Swaps in a minibinder against an actinomycete SDR oxidoreductase

The target is an SDR family NAD(P)-dependent oxidoreductase from Actinomycetes, possibly just one domain of it.

Target sequence: MTVSLVTGANRGIGLEVCRQLAQCGHDVLLGARSPEAAERAAAEAGATPLRLDVTSSADIERAAAEIGHLDVLVNNAAITYDTWQRASTADLSVVREAAETNLYGPWRLTQALLPLLRRSGRGRIVNVSSGVASLTGMGGGTPSPTTRPGRR

Starting binder: GITRRSYPVRLNGRPRVADVLTRREDDLRIAWVDLRRTDDPDPADVPAAPDPDDPAGVIIDILQRQ

This is the structural model for those sequences.
Amino acid sequence: MTVSLVTGANRGIGLEVCRQLAQCGHDVLLGARSPEAAERAAAEAGATPLRLDVTSSADIERAAAEIGHLDVLVNNAAITYDTWQRASTADLSVVREAAETNLYGPWRLTQALLPLLRRSGRGRIVNVSSGVASLTGMGGGTPSPTTRPGRR
Amino acid sequence: GITRRSYPVRLNGRPRVADVLTRREDDLRIAWVDLRRTDDPDPADVPAAPDPDDPAGVIIDILQRQ
Repeated sequence: MTVSLVTGANRGIGLEVCRQLAQCGHDVLLGARSPEAAERAAAEAGATPLRLDVTSSADIERAAAEIGHLDVLVNNAAITYDTWQRASTADLSVVREAAETNLYGPWRLTQALLPLLRRSGRGRIVNVSSGVASLTGMGGGTPSPTTRPGRR
Repeated sequence: GITRRSYPVRLNGRPRVADVLTRREDDLRIAWVDLRRTDDPDPADVPAAPDPDDPAGVIIDILQRQ
């Protein structure tokens, strides 16, 4: 039985990934920040809900302790693109929130789950980003707050 | 090793290219999928359908059907 975790999976691409993995016979953990959204989306996708805010160390530690076996991690959580519409006057708290959700949270989650993924013997990690909706779009390989599209 | 592939896809009805970098580390396979803008995908960079065993394959398949 393949066990897969998909983050930010209560709608969009993440929800569809959950649906298709479940159709392939995976045990899918559908991660979302809101327990209610996770439960609703998981029922739709045929998955198991998991409340998981990738910016929360407590949520990450709980997930790492509760998951007994993990073969696939899909880091899909991201906040909306609206931050680019205000880039010239960006509030640093908004930039930090995007960094926490799109970069540092997935990084911490991966580190916490890495022992499980290595014990699987067939672990897979998929990181999803969009140049217009991610911190890579804001800074490229070298961070630049004045660059509207990320460095490519 | 490391492989790099690019797939023409759609995201919310808009054309994108999915740049996929896949790295093998012992028993781990790691993929990074970066969705970038393009008006016209380069046909020379468009591979056949994604490998079913590629960790990013499901995502590419979903995005190609949009």

All structures and binding effects here are model predictions, and experiments might show something different.

The first mutant, p.Glu25Asp with p.Leu35Ile, leaves predicted affinity about level with the starting design, our baseline. The shorter acid keeps the salt bridge to target Arg118. Ile35, on the binder's third strand, retains leucine's backbone hydrogen bonds to target Ser129 and Gly131 and its packing against Ser130.

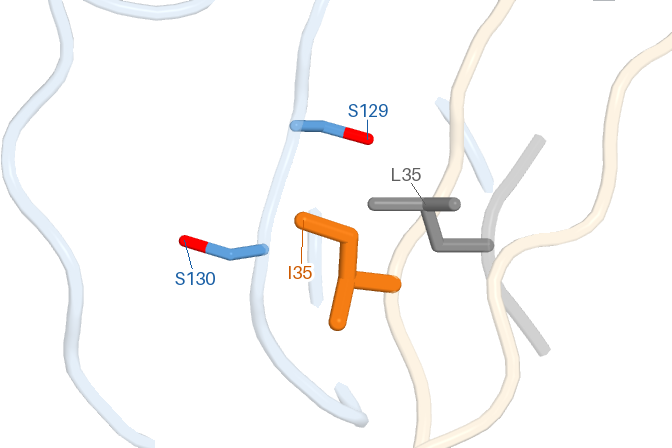
The p.Leu35Ile swap beside target Ser129 and Ser130, with the old side chain gray, the new one orange and the target blue. Here and below, any dashes link polar atoms that lie close in one sampled model; the text follows the consensus of the predictions, so the two can differ.

Combining p.Asp34Pro and p.Arg37Glu is predicted to destabilize the complex. Binder position 34 only grazes the target, and 37 has no lasting contact either way, yet the pose shifts. Proline may distort the strand, though the contacts offer no clear explanation.

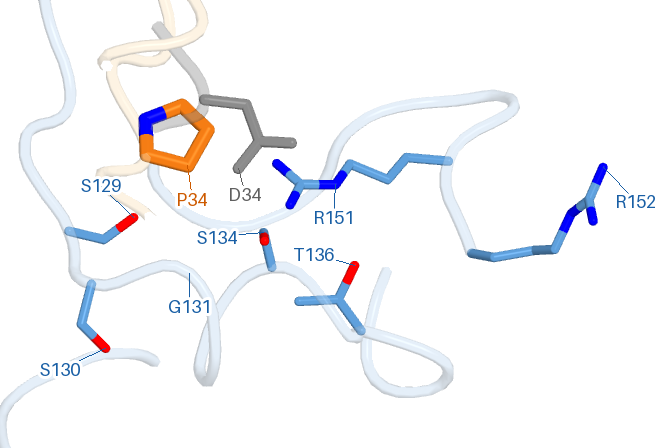
The p.Asp34Pro swap near target Ser129, Ser130 and Gly131.

A mutant carrying p.Arg29Gln, p.Ala31Pro and p.Leu35Met comes out far behind in the prediction. Originally, binder residues 29, 31, 33 and 35 pair through their backbone with target residues from Gly123 to Gly131. Now the pose is different: Gln29 lets go, Pro31 loses its bond to target Asn127, and Met35 pairs there instead. Proline has no amide hydrogen to donate, making it the likeliest cause of this slipped register.

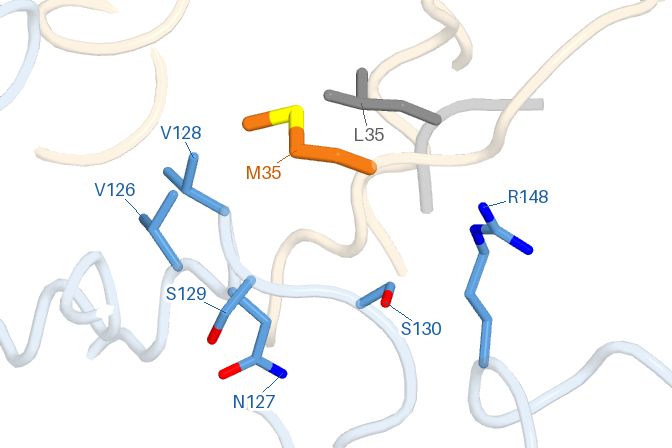
The p.Leu35Met swap with target Asn127, Val128 and Ser129.

With p.Leu28Ile, p.Arg37Phe and p.Leu63Asp, predicted affinity is much lower. Ile28 keeps leucine's contacts with target Leu117, Arg118 and Gly123 and adds Leu114 and Ile125, while Phe37 stays clear of the target. On the binder's helix, Asp63 gives up leucine's packing on target Ile13, and binder Glu25 also loses its salt bridge. Replacing a hydrophobic contact with a charge is a plausible cost.

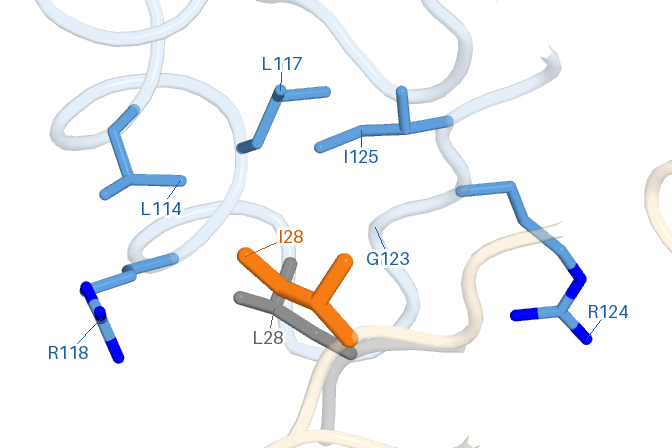
The p.Leu28Ile swap among target Leu114, Leu117, Arg118 and Ile125.

The pair p.Glu25Leu and p.Pro55Ser is expected to reduce affinity. Leucine cannot form a salt bridge with target Arg118, although binder Asp26 takes one up. Ser55, in the helix, only brushes target Arg124, where proline packed. Either loss could matter.

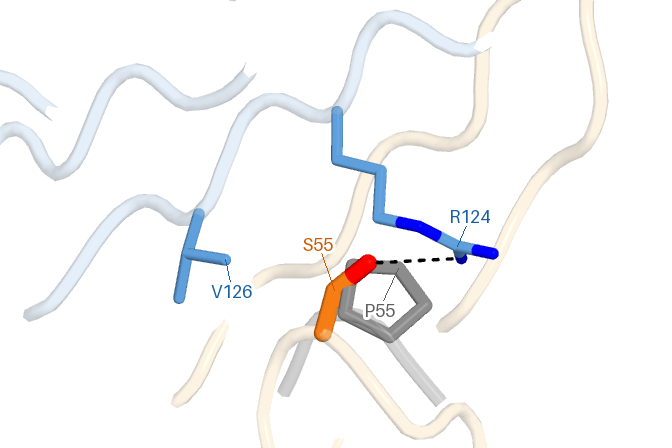
The p.Pro55Ser swap near target Arg124 and Val126.

Predicted affinity hardly moves with p.Trp32Tyr and p.Asp34His. Tyrosine rests on target Asn127 as tryptophan did, so a smaller ring seems sufficient. His34 packs on target Ser130, which aspartate only skimmed, without evident benefit.

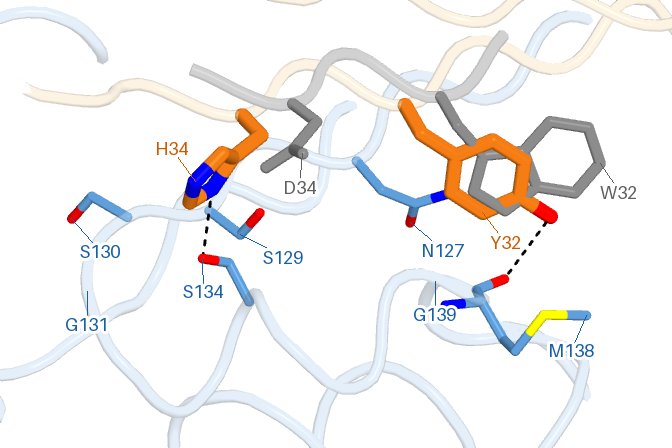
The p.Trp32Tyr and p.Asp34His swaps with target Asn127 and Ser130.

Together, p.Arg29Leu, p.Asp34Glu and p.Arg65Asn draw level with the baseline in the prediction. Leu29 preserves the backbone bonds to target Gly123 and Ile125 and adds packing on Arg124, while the longer Glu34 reaches salt bridges with target Arg148 and Arg151. Asn65, near the binder's end, drops arginine's hydrogen bond to target Gln20, so gains and losses may cancel.

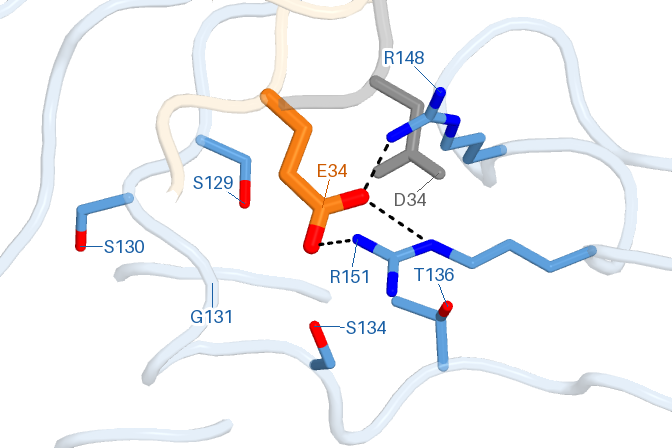
The p.Asp34Glu swap with target Gly131, Arg148 and Arg151.

The mutant with p.Arg29Trp and p.Leu35His is predicted to destabilize the complex. Trp29 keeps the strand pairing and lies against target Arg124, much as leucine did. His35 retains only a hydrogen bond to the backbone of target Ser129, losing Ser130 and Gly131, and the pose shifts. That end of the strand may prefer an aliphatic side chain.

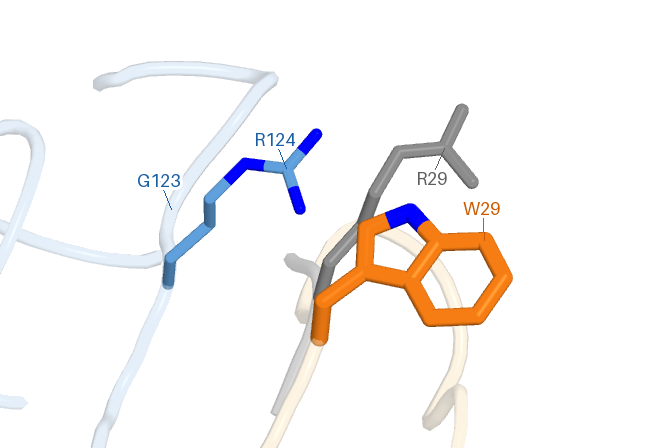
The p.Arg29Trp swap beside target Gly123 and Arg124.

Predicted affinity is lower with p.Arg36Ala and p.Leu63Ile. Ala36 touches target Gly131, where arginine had no lasting contact, but binder Leu35 loses its backbone bond to that glycine. Ile63 still packs on target Ile13. The strand end may have loosened, or a beta-branched residue may suit the helix less well.

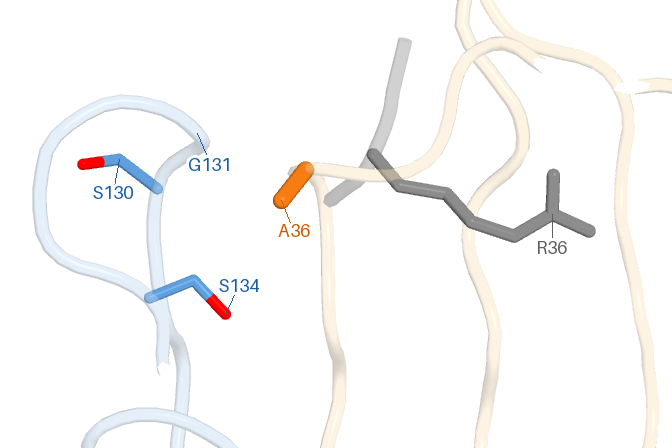
The p.Arg36Ala swap near target Ser130 and Gly131, with the old binder laid onto the new pose.

Taken together, p.Arg29Leu, p.Pro55Gln and p.Ile62Glu come out behind in the prediction. Leu29 again packs on target Arg124, but Glu62 abandons isoleucine's contacts with Glu16, Val17 and Gln20 on the target's helix. The pose shifts, Gln55 moves from target Arg124 to Ile13, and binder Leu63 leaves Ile13. An acid probably fits poorly between a valine and another acid.

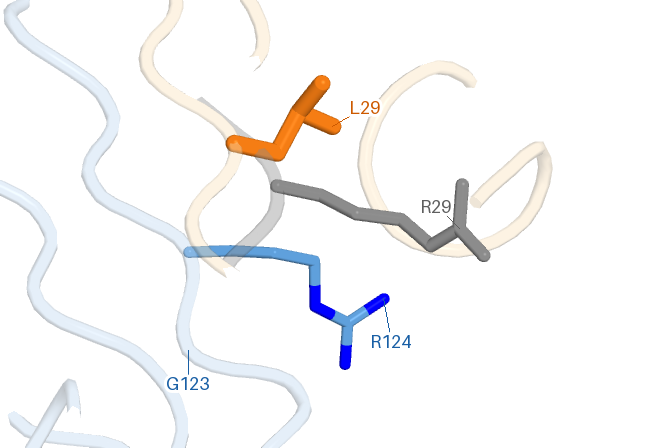
The p.Arg29Leu swap beside target Gly123 and Arg124.

No appreciable change in affinity is predicted for p.Leu35Met with p.Val58Lys. Met35 keeps both backbone partners, target Ser129 and Gly131, while losing the packing on Ser130. Lys58 leans on target Gln20, which valine scarcely reached. Methionine therefore seems an unlikely cause of the earlier register slip.

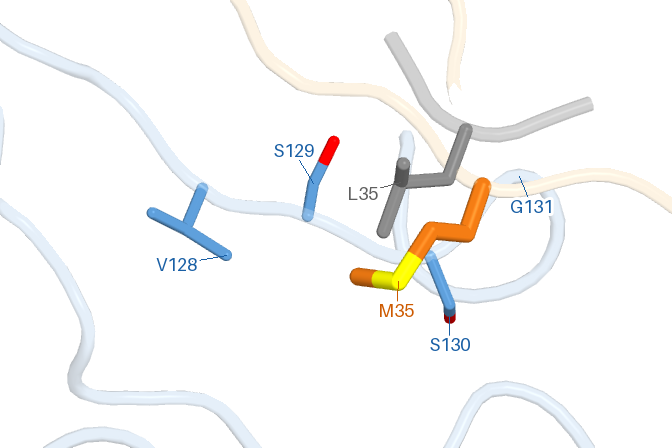
The p.Leu35Met swap along target Ser129, Ser130 and Gly131.

The double mutant p.Trp32Asp with p.Asp34Glu also ties in the prediction, despite a shifted pose. Asp32 replaces ring packing on target Asn127 with a hydrogen bond, and Glu34 merely grazes target Ser129 and Gly131. Binder position 32 apparently does not need an aromatic.

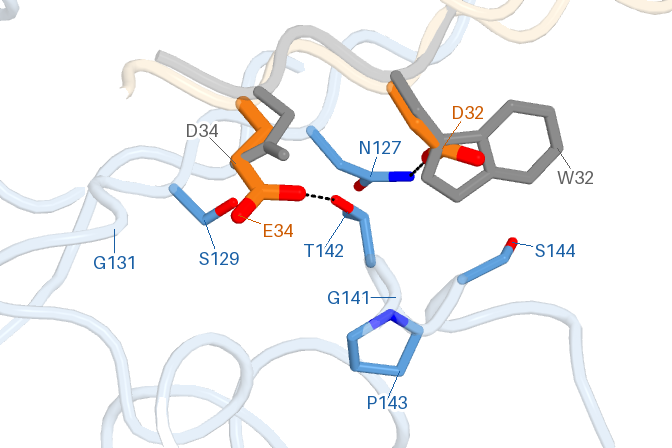
The p.Trp32Asp and p.Asp34Glu swaps with target Asn127, Ser129 and Gly131.

The combination of p.Leu35Ile, p.Asp51Val and p.Gly57Ala is predicted to stabilize the complex, and it becomes the baseline. Ile35 repeats leucine's contacts, Val51 sits in a loop with no lasting target contact, and Ala57 just reaches target Gln20. The helix contacts rearrange, however: binder Ala56 now packs on target Glu16 and Val17 in place of Ile62, and Pro55 leaves target Arg124. Alanine may steady the helix better than glycine, and removing an acid may help the loop settle. Ile35 appeared earlier in a neutral mutant, but none of these swaps is tested alone.

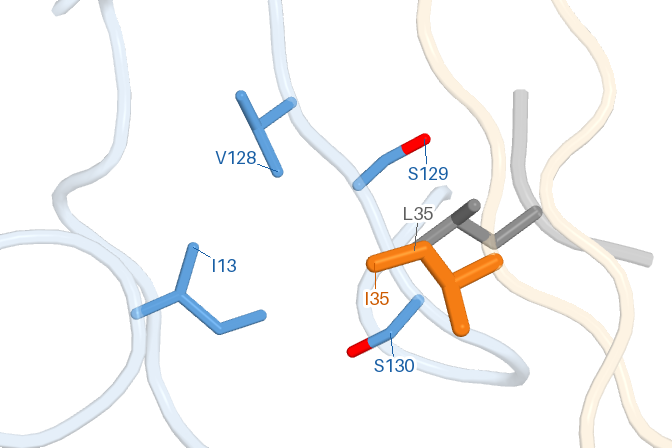
The p.Leu35Ile swap with target Val128, Ser129 and Ser130.

Against this baseline, p.Leu28His with p.Asp54Glu is expected to reduce affinity. His28 touches target Leu114 and Gly123 but loses leucine's packing on Leu117 and Arg118, plausibly because a polar ring suits that patch poorly. Glu54, just before the helix, escapes aspartate's closeness to target Glu16 but forfeits the hydrogen bond to Gln20. The pose shifts as well.

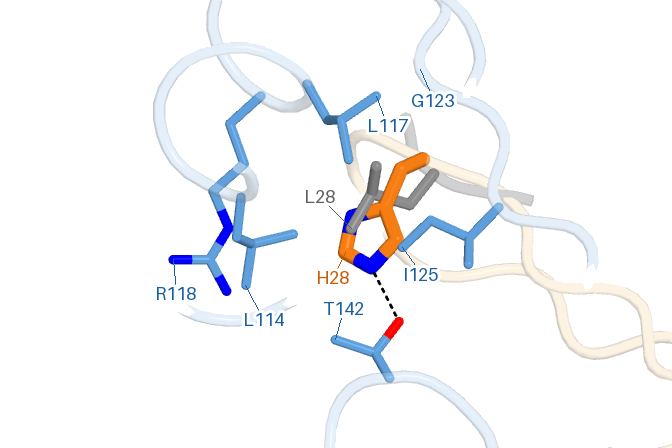
The p.Leu28His swap among target Leu114, Leu117, Arg118 and Gly123.

Next, p.Trp32Glu with p.Ile60Pro comes out behind in the prediction. Glu32 hydrogen-bonds to target Asn127 but loses the packing on Arg148 and Pro149 that tryptophan has in this baseline. Pro60 keeps target Leu21 and loses Gln20, and the pose moves. Since an acid at 32 was tolerated on the earlier baseline, proline within the helix is the stronger suspect.

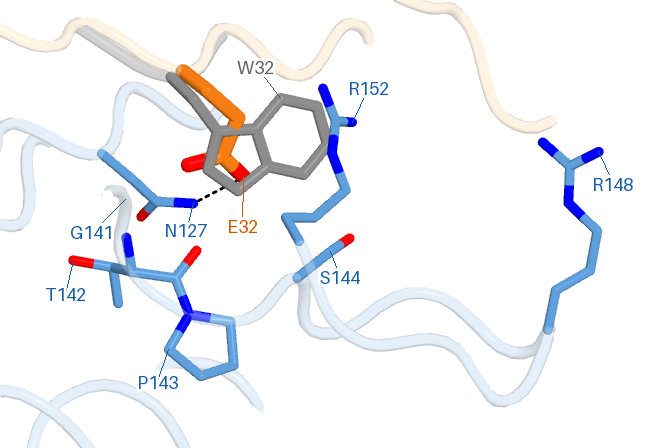
The p.Trp32Glu swap with target Asn127 and Arg148.

Predicted affinity is higher with p.Arg29Leu and p.Asp34Glu, and both swaps join the baseline. Arg29 sat close to the like charge of target Arg124, whereas leucine packs against that residue and keeps the backbone pairing. Glu34 loses aspartate's hydrogen bond to target Ser129 and its salt bridges to Arg148 and Arg151. The contacts thus point to position 29, although binder Arg24 now approaches target Arg124. The same pair gave no predicted gain on the starting design alongside p.Arg65Asn, so context seems to matter.

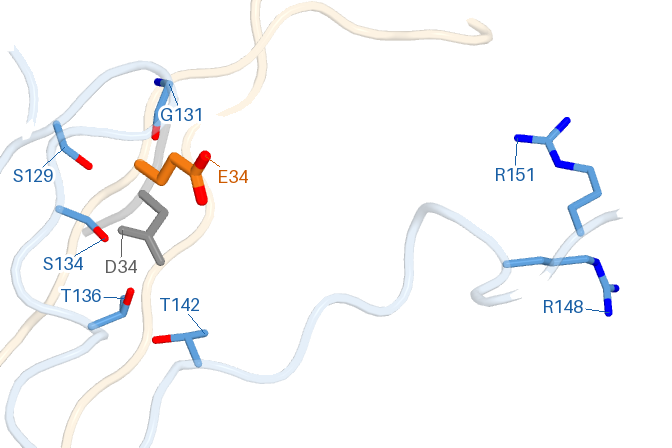
The p.Asp34Glu swap near target Ser129, Gly131, Arg148 and Arg151.

Introducing p.Ala31Leu, p.Val33Tyr and p.Leu63Trp is predicted to destabilize the complex severely. Leu31 and Tyr33 keep their backbone bonds, and both add packing on target Val126. Leu63 had by now settled among target Leu21, Val72, Arg124 and Val126, but tryptophan lies on Ile13 and Val128 instead. The pose shifts, and binder Leu28 leaves target Leu117 and Arg118. The added bulk probably overfills the interface.

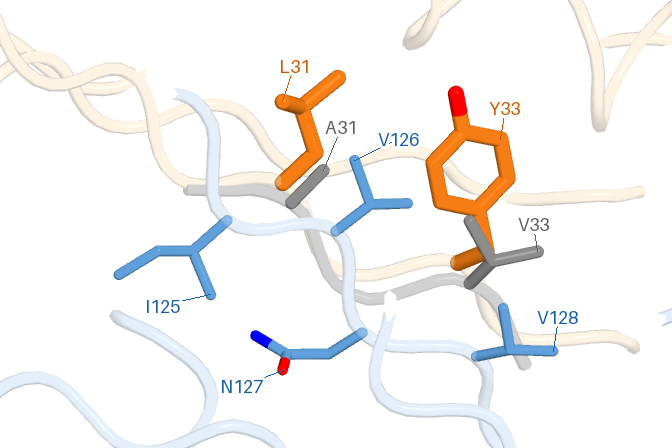
The p.Val33Tyr and p.Ala31Leu swaps along target Ile125, Val126, Asn127 and Val128.

With p.Ala56Ser and p.Ala57Leu, the design falls far behind in the prediction. Ser56 loses alanine's packing on target Glu16 and Val17, and Leu57 loses even the light touch on Gln20. Again the pose shifts and binder Leu28 comes away from target Leu117 and Arg118. This part of the helix seems to need small nonpolar residues to sit closely.

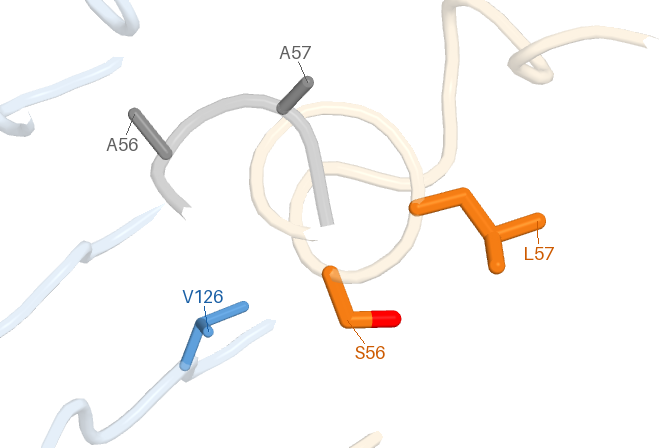
The p.Ala56Ser and p.Ala57Leu swaps near target Val126, with the old binder laid onto the new pose.

The best design overall carries p.Arg29Leu, p.Asp34Glu, p.Leu35Ile, p.Asp51Val and p.Gly57Ala. Its predicted affinity is higher than that of the starting binder, and its interface is modelled with confidence.

Final binder: GITRRSYPVRLNGRPRVADVLTRREDDLLIAWVEIRRTDDPDPADVPAAPVPDDPAAVIIDILQRQ

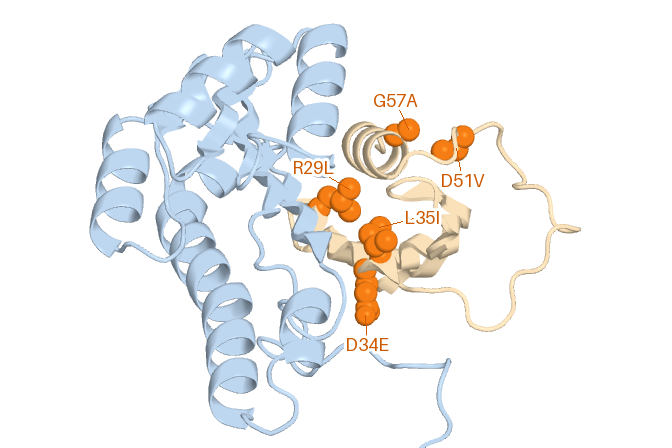
The whole final complex, with the target pale blue, the binder pale orange and the side chains that differ from the start as orange spheres.

For this target, the predictions favor a binder strand paired with target Gly123, Ile125, Asn127 and Ser129 through the backbone of positions 29, 31, 33 and 35. They favor leucine at 28 against target Leu117 and Arg118, leucine at 29 beside Arg124, compact side chains at 31 and 33, and an aliphatic one at 35. An acid at 25 complements target Arg118, while binder positions 32 and 34 tolerate more variety.

On the binder's helix, the predictions favor Pro55 against target Ile13, alanines at 56 and 57 near Glu16, Val17 and Gln20, isoleucines at 59 and 60 over Val17 and Leu21, and Leu63 reaching Val72 and Val126. Because swaps always came in groups, each preference is an inference. The designs predicted to fare worse suggest avoiding proline within the paired strand or mid-helix, acids at 62 or 63, and extra bulk where the strand and helix meet the target.